A phenylalanine set in a helix, with a stretch of acidic side chains to one side and a short loop to the other, was the most distinctive residue of the site. The target was an archaeal phosphate transport regulator related to PhoU, and the starting design was a helical minibinder of 75 residues. All structures and binding effects described here were inferred by computation, and none was measured.

Target sequence: MGLKEWILPQDKHFFNMLENESQNVLDGSTAFLDLLNNYESIKEKQQKIKDIEHQGDDFVHEIFEELNKTFITPIDHEDISKLASAFDDVLDYIDGTATRLVLYDIQKPEENMLKLAEVLLKQATELNQALSGLRNIKNPKEIERRCIEVNRLENIADDLYKTSVADLFKRKDAIEIMKLKEVYERLEFATDKCEDAANVISDIVVKNS

Starting binder: MSERRVIRIIRRVSQGDHRVYGDIQYAYHLYQKLRRRGAGRREIRRFQRETVRKLGRKYRLSRRQRRLLRRLFRP

This is the structural model for those sequences.
């Protein structure tokens, strides 16, 4: 039995908590895409996303409390905290986007908002799968491949964002431009935070392989 | 403030105590959420004062350590 197969009871708990947070990011991304695709009763759908974000806050708080109690962890304390924070930031940006759609009374989603939400859901799916591989790293190249895919998807999101903002500046209503630009910014920030999470997972694999 | 500077401040205040380090990291995470959500200077200053007081009492932080924390949570 090798050292990397030895798992303390607390090790399982940390991976369970991180997986709960990752699933919450996937749930939030899914709920957000549904909000855009079925653009009715958006205040109720925004409240659902807010509830998911609040549940994510609780998961992150639990992770930090457990880190405070635990001297020896399965991976570096700093890596656990960075990953938990990045996941929570994704949810925070998703919630912030949904909130702005309601607050700014956006009448219908823009096509590129849907495309960004689809990219975000793909990123969340890849992260969820990559994270599940961290419990017992048997295929580090597969985990790295998923992290590279998250980074590639962020490049697509950045290009979608830039194109969308350029198109916005062709419009004549400055207030409309400002409102929609804030929505696009939050979506792109969410995809950027997914890339941050992927980079942390990649670092964990390198350190523990 | 860069991530490198943030980590350096947290390490200087925590002085190898992982409990202090973790609580400051969590507080900084909450601070970043407040700023991201558009909290005004008054609200951030209130967060700063309350957080520094709470952590300072919990871990009996020195005046110097509390001053470093205030820099971390700048309005």
């Amino acid at each position: 039995m090798g050292l990397k197969e030895w798992i303390l009871p607390q090790d399982k708990h940390f991976f369970n908590m991180l997986e709960n947070e990752s699933q919450n990011v996937l749930d939030g991304s899914t709920a957000f895409l549904d909000l855009l695709n079925n653009y009715e009763s958006i205040k109720e759908k925004q409240q659902k996303i807010k509830d998911i974000e609040h549940q994510g806050d609780d998961f992150v708080h639990e992770i930090f409390e457990e880190l405070n109690k635990t001297f020896i962890t399965p991976i570096d304390h700093e890596d656990i905290s960075k990953l938990a924070s990045a996941f929570d930031d994704v949810l925070d940006y998703i919630d912030g986007t949904a909130t702005r759609l309601v607050l700014y009374d956006i009448q219908k989603p823009e096509e590129n908002m849907l495309k960004l939400a689809e990219v975000l859901l793909k990123q969340a799916t890849e992260l969820n799968q990559a994270l599940s591989g961290l419990r017992n790293i048997k295929n580090p190249k597969e985990i790295e491949r998923r992290c590279i895919e998250v980074n590639r998807l962020e490049n697509i999101a950045d290009d979608l964002y830039k194109t969308s903002v350029a198109d916005l500046f062709k419009r004549k209503d400055a207030i409309e431009i400002m409102k929609l630009k804030e929505v696009y910014e939050r979506l792109e920030f969410a995809t950027d935070k997914c890339e941050d999470a992927a980079n942390v997972i990649s670092d964990i694999v390198v350190k523990n392989s | 403030m860069s991530e490198r500077r943030v980590i350096r401040i947290i390490r200087r205040v925590s002085q190898g105590d992982h409990r202090v380090y973790g609580d400051i990291q969590y507080a900084y995470h909450l601070y970043q959420k407040l700023r991201r959500r558009g909290a005004g200077r008054r609200e951030i200053r209130r967060f700063q004062r309350e957080t520094v007081r709470k952590l300072g009492r919990k871990y009996r932080l020195s005046r110097r350590q509390r001053r470093l924390l205030r820099r971390l949570f700048r309005p």

The binder's second helix supplied most of the modelled interface. Its early turns lay near that phenylalanine, target Phe64, and its later turns faced target Glu53, Asp57, Asp88, Asp89 and Asp92. Each variant was made from, and compared with, the best binder so far, called the template.

## Variant 1: Arg11Glu

Arg11Glu was predicted to weaken binding greatly and was dropped. In the template, Arg11 reached from the binder's first helix to form a salt bridge with target Glu78. The variant could not be placed reliably on the target, so its contacts were unknown. The likely cause was the charge reversal, which would set one carboxylate against another.

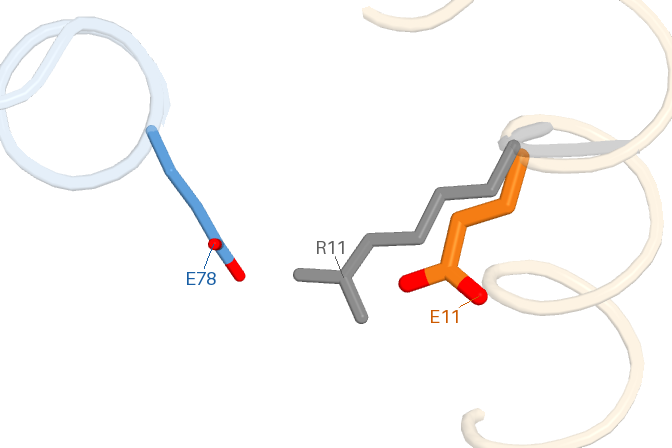
Arg11Glu, with the old side chain in gray, the new one in orange and target Glu78 in blue. Only one of the repeated predictions is pictured each time, with dashes for its possible hydrogen bonds; the text goes by what most predictions agree on, which may be fewer bonds.

## Variant 2: Gln25Phe

With Gln25Phe, the binder was predicted to bind much more tightly, and this variant became the template. Gln25, in the second helix, had hydrogen-bonded to target Ser81. The phenyl ring instead lay against target Phe64, Ser81, Lys82 and Ser85. Covering this broader surface probably outweighed the loss of both that hydrogen bond and another between binder His18 and the backbone of target Asn68.

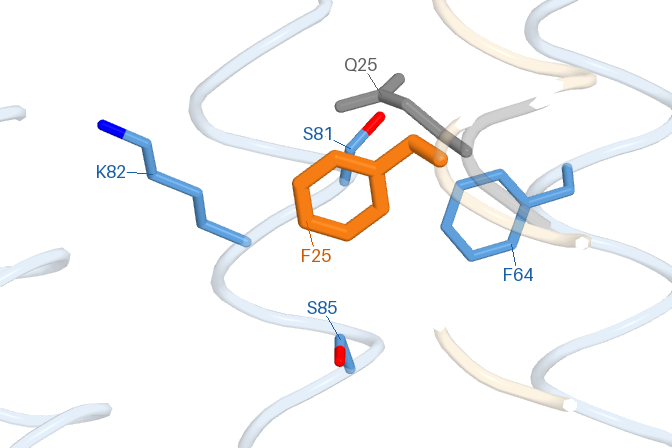
Gln25Phe beside target Phe64, Ser81, Lys82 and Ser85.

## Variant 3: Arg37Gln

Arg37Gln was expected to reduce affinity, so the template stood. Arg37, late in the second helix, had formed salt bridges with target Glu53 and Asp92, whereas the shorter, neutral glutamine only grazed Asp92. Binder Lys33 also stopped packing against Asp92. In this template, the lost charge pairing, the disturbed neighbour or both may have accounted for the cost.

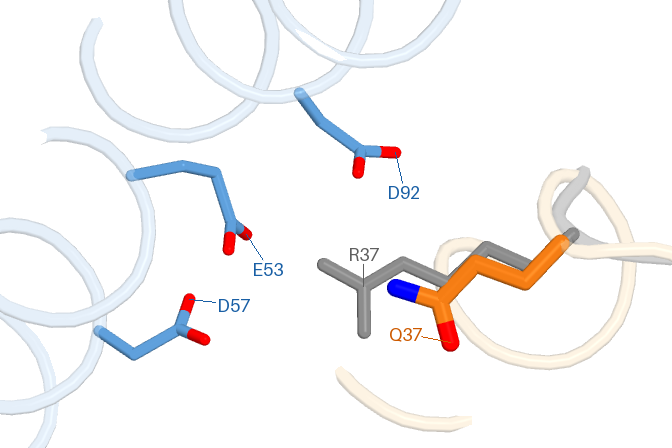
Arg37Gln with target Glu53, Asp57 and Asp92.

## Variant 4: Phe25Asp

The Phe25Asp variant was predicted to bind far more weakly and was set aside. It gave up the ring that had covered target Phe64, Ser81, Lys82 and Ser85, and no dependable model of the complex emerged. Aspartate is short and costly to strip of water, which presumably made it a poor partner for a partly nonpolar patch.

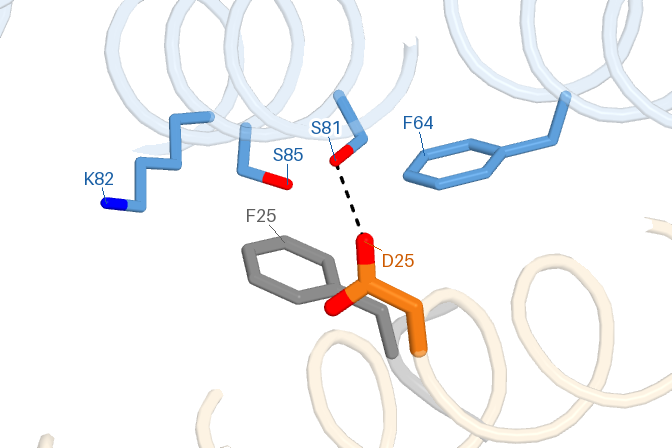
Phe25Asp with target Phe64, Ser81, Lys82 and Ser85.

## Variant 5: Arg36Asn

Arg36Asn was expected to reduce affinity sharply and was not kept. From the second helix, Arg36 had paired with target Asp89 and Asp92 while resting against Tyr93. Asparagine offered only a hydrogen bond to Tyr93, and binder Tyr26 lost a hydrogen bond to target His61. A small neutral amide apparently could not replace the reach and charge of arginine.

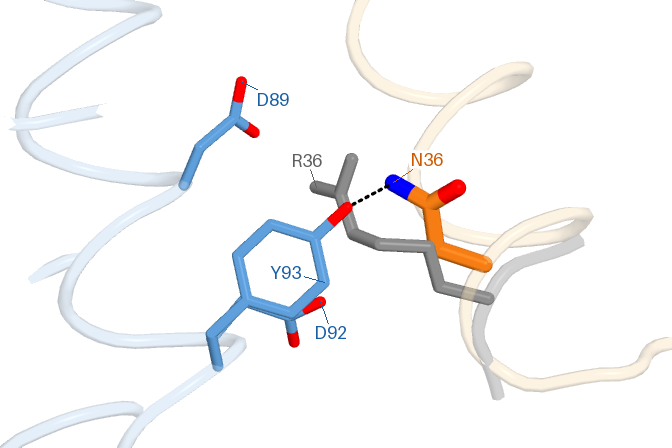
Arg36Asn near target Asp89, Asp92 and Tyr93.

## Variant 6: Lys33Asn

Lys33Asn was predicted to weaken binding severely, and lysine stayed. This second-helix residue had sat amid the target's acidic cluster, forming salt bridges with Glu53, Asp57 and Asp88 and lying against Asp92. With asparagine, the binder's position on the target was uncertain. The swap probably deprived those closely spaced carboxylates of a shared positive partner.

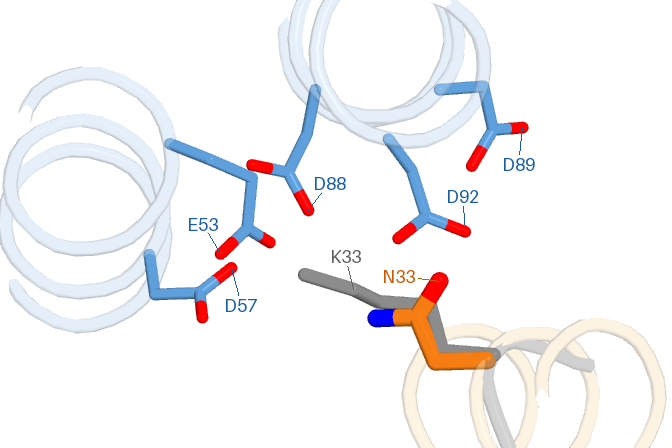
Lys33Asn laid onto the template's pose, with target Glu53, Asp57, Asp88, Asp89 and Asp92.

## Variant 7: His18Tyr + Ile24Val + Gln32Lys

Together, His18Tyr + Ile24Val + Gln32Lys were expected to enhance affinity, and all three second-helix swaps entered the template. His18 had hydrogen-bonded to the backbone of target Thr70 and touched Phe71 and His77. Tyrosine gave up that bond but spread across Asn68, Thr70, Phe71 and His77. Binder position 24 made no lasting target contact with either side chain.

Gln32 had also lacked a steady partner, whereas lysine formed a salt bridge with target Asp89, though close to the like charge of target Lys193. Wider aromatic packing and the added charge pair were both plausible benefits, but no swap was tested alone.

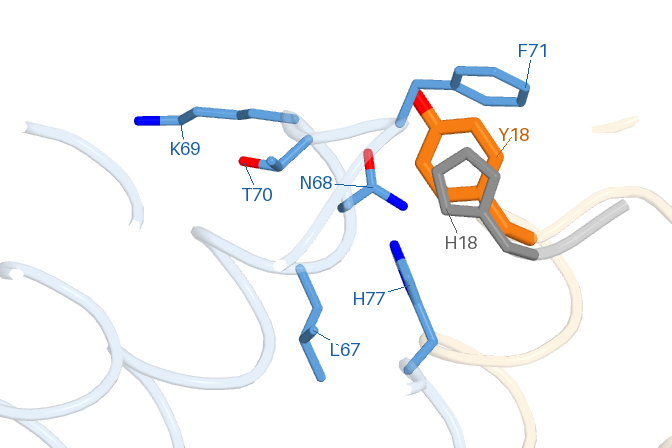
His18Tyr among target Leu67, Asn68, Lys69, Thr70, Phe71 and His77.

## Variant 8: His29Lys

With His29Lys, the binder was predicted to bind much more weakly, and the swap was discarded. His29, midway along the second helix, had both hydrogen-bonded to and packed against target Ser85 and Asp88. Lysine touched target Val60 and Ser85 and formed a salt bridge with Asp88, while binder Arg11 came close to the like charge of target Lys82. The compact ring and its directed hydrogen bonds seemed to suit this spot better than a flexible cation, even beside an acid.

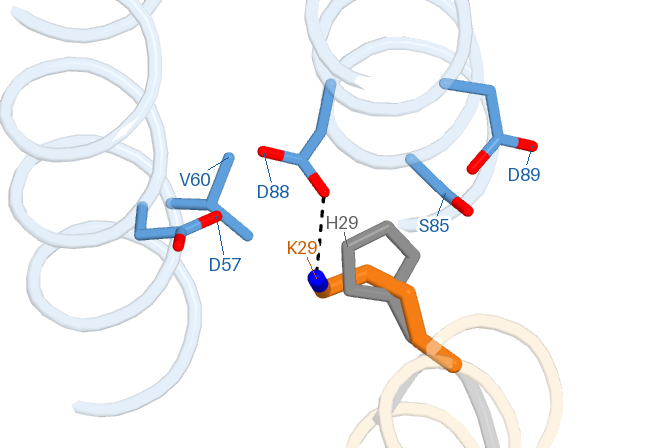
His29Lys with target Asp57, Val60, Ser85, Asp88 and Asp89.

## Variant 9: Glu3Tyr + Arg36His + Arg37His

The combination Glu3Tyr + Arg36His + Arg37His was predicted to weaken binding and was not carried forward. Glu3, in the first helix, had no stable target contact in this template, and tyrosine merely brushed target Lys82. His36 packed against target Asp92 and Tyr93, and both histidines hydrogen-bonded to Asp92, but the arginines' salt bridges to Glu53, Asp89 and Asp92 were gone.

Elsewhere, binder Lys32 gained a hydrogen bond to target Ser85, binder Lys33 traded packing against target Asp92 for a salt bridge, and binder Arg11 approached target Lys82. Histidine is mostly uncharged at neutral pH, so lost charge was a reasonable explanation, although the individual effects could not be separated.

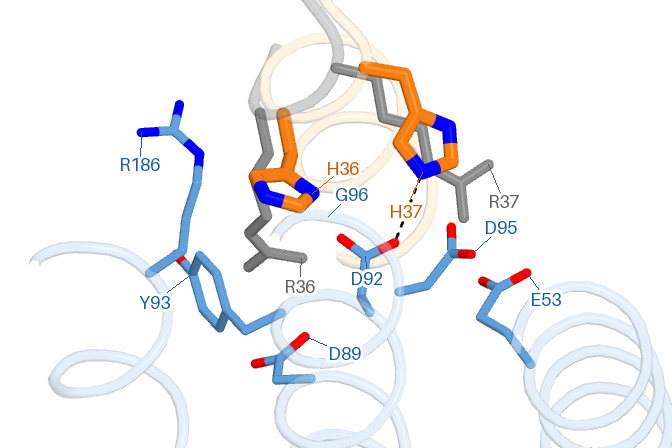
Arg36His + Arg37His with target residues including Glu53, Asp89, Asp92 and Tyr93.

## Variant 10: Tyr26Met + Lys33Arg + Arg36Val

Tyr26Met + Lys33Arg + Arg36Val was expected to reduce affinity greatly, leaving the template unchanged. Binder Tyr26 had rested on target Val60, His61 and Phe64, while Lys33 and Arg36, further along the same helix, had engaged the acidic cluster. No trustworthy bound arrangement was found for the variant. Methionine removed a ring, arginine reshaped a charged tip and valine removed a charge, and any of these could have contributed.

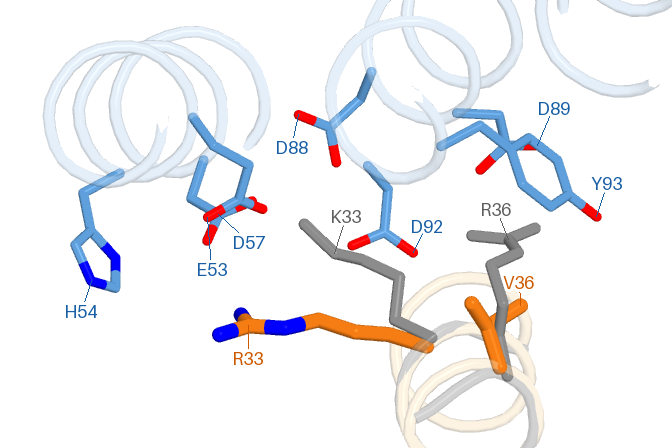
Lys33Arg + Arg36Val laid onto the template's pose, with target residues including Glu53, Asp57, Asp88, Asp89, Asp92 and Tyr93.

## Variant 11: Phe25Arg

Phe25Arg was predicted to weaken binding by a wide margin, so phenylalanine remained. Arginine still lay against target Phe64 but lost the ring's contacts with Ser81, Lys82 and Ser85. New packing between binder Arg36 and target Asp89 did not compensate. Taken with the aspartate result, this suggested that the patch preferred a flat nonpolar group to either charge.

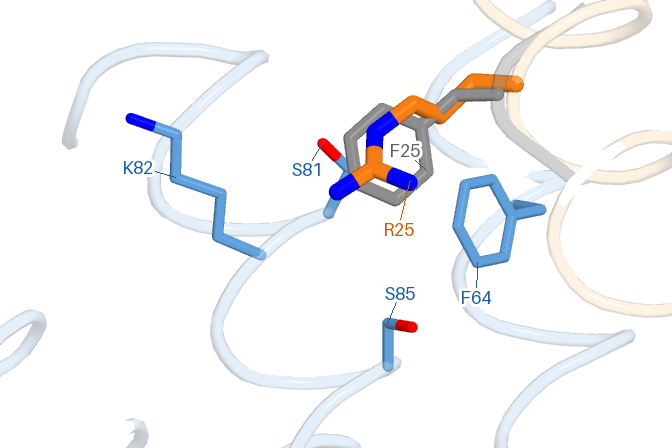
Phe25Arg beside target Phe64, Ser81, Lys82 and Ser85.

## Variant 12: Gly22Val

Gly22Val was predicted to strengthen binding and was adopted into the template. Lacking a side chain, Gly22 in the second helix had scarcely reached target Phe64. Valine nestled against target Phe64, Leu67, Asn68 and His77. Its branched hydrocarbon probably filled a gap, extending the nonpolar contact one helical turn from binder Phe25.

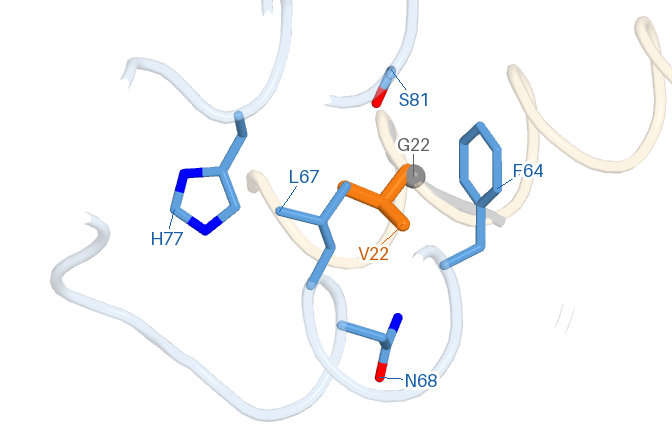
Gly22Val among target Phe64, Leu67, Asn68, His77 and Ser81.

## Variant 13: Phe25Gln

Phe25Gln, a return to the starting residue, was expected to reduce affinity and was dropped. Glutamine touched target Phe64 and regained the hydrogen bond to Ser81, but no longer covered Lys82 or Ser85. Binder Ile7 also lost contact with target Lys82, as did binder Val22 with target His77. The ring therefore still appeared useful with valine present, perhaps partly by steadying the surrounding packing.

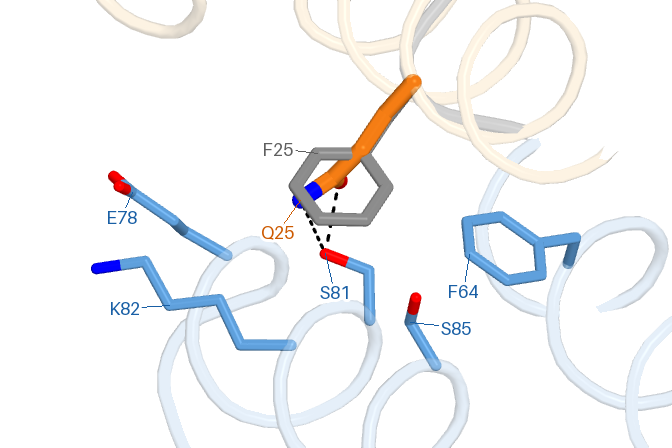
Phe25Gln with target Phe64, Glu78, Ser81, Lys82 and Ser85.

## Variant 14: Arg37Gln

Arg37Gln, repeated on the newer template, left predicted affinity about the same and was not adopted. The salt bridges to target Glu53 and Asp92 disappeared, and glutamine found no consistent partner. Unlike in variant 3, binder Lys33 showed no loss of packing. The intervening swaps may have made Arg37 more dispensable, but the contacts did not settle why the outcomes differed.

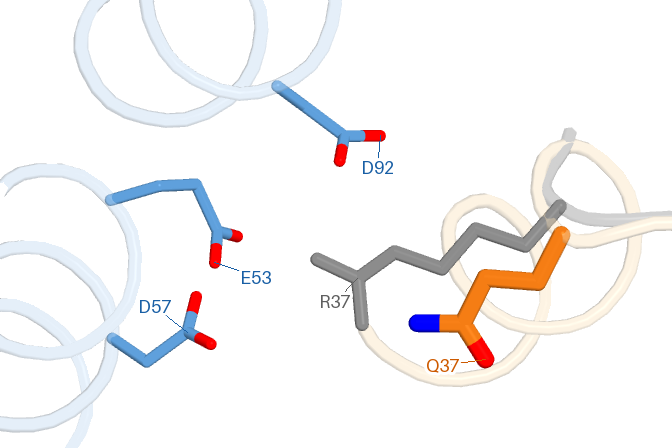
Arg37Gln near target Glu53, Asp57 and Asp92.

## Variant 15: Arg49Asn

Arg49Asn was predicted to leave binding essentially unchanged, and the template was retained. Neither side chain at this third-helix position made a persistent contact with the target, which was consistent with a position outside the interface.

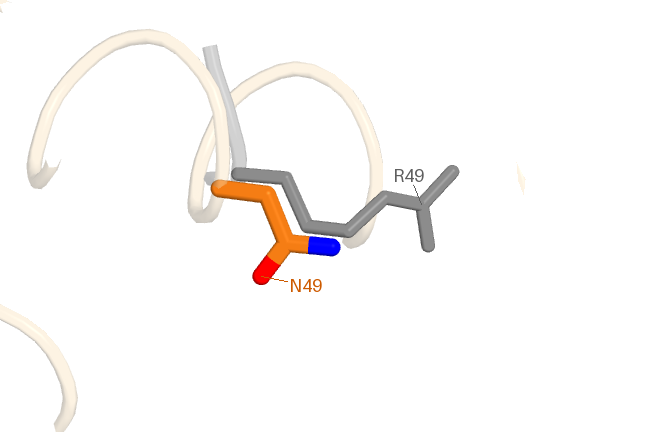
Arg49Asn, with no target residue near enough to be drawn.

## The final design and what the target favored

The best design overall was variant 12, which carried His18Tyr + Gly22Val + Ile24Val + Gln25Phe + Gln32Lys. It was predicted to bind far more tightly than the starting binder, and its interface was modelled with confidence.

Final binder: MSERRVIRIIRRVSQGDYRVYVDVFYAYHLYKKLRRRGAGRREIRRFQRETVRKLGRKYRLSRRQRRLLRRLFRP

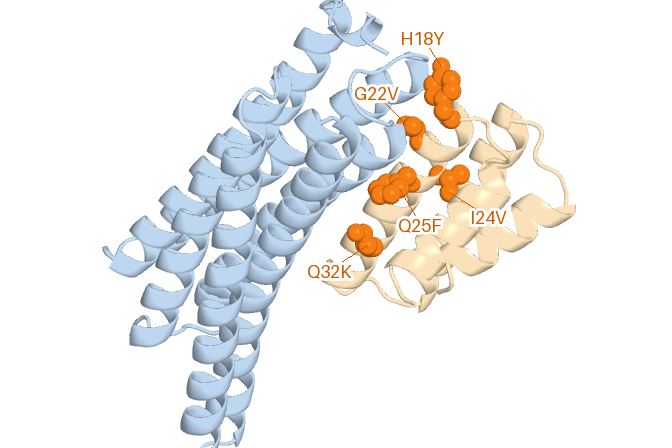
The whole final complex, with the target in pale blue, the binder in pale orange and the side chains that differ from the start as orange spheres.

Around target Phe64, the predictions favored nonpolar packing from the binder's second helix: valine at position 22 and phenylalanine at 25, alongside Tyr26. Tyr18 continued this surface toward target Phe71 and His77, although it, like Lys32, was only assessed as part of a group. At binder position 29, histidine hydrogen-bonded to target Ser85 and Asp88 was much preferred to lysine.

Opposite the target's acids, the predictions favored long, positive side chains, above all binder Lys33 and Arg36 at the acidic cluster and Arg11 beside target Glu78. Binder Arg37 mattered in one template and little in another, and position 49 tolerated asparagine. The changes to avoid were a charged or polar residue at 25, an acid at 11, a short neutral side chain at 33 or 36, and giving up the close fit of His29 for another positive charge.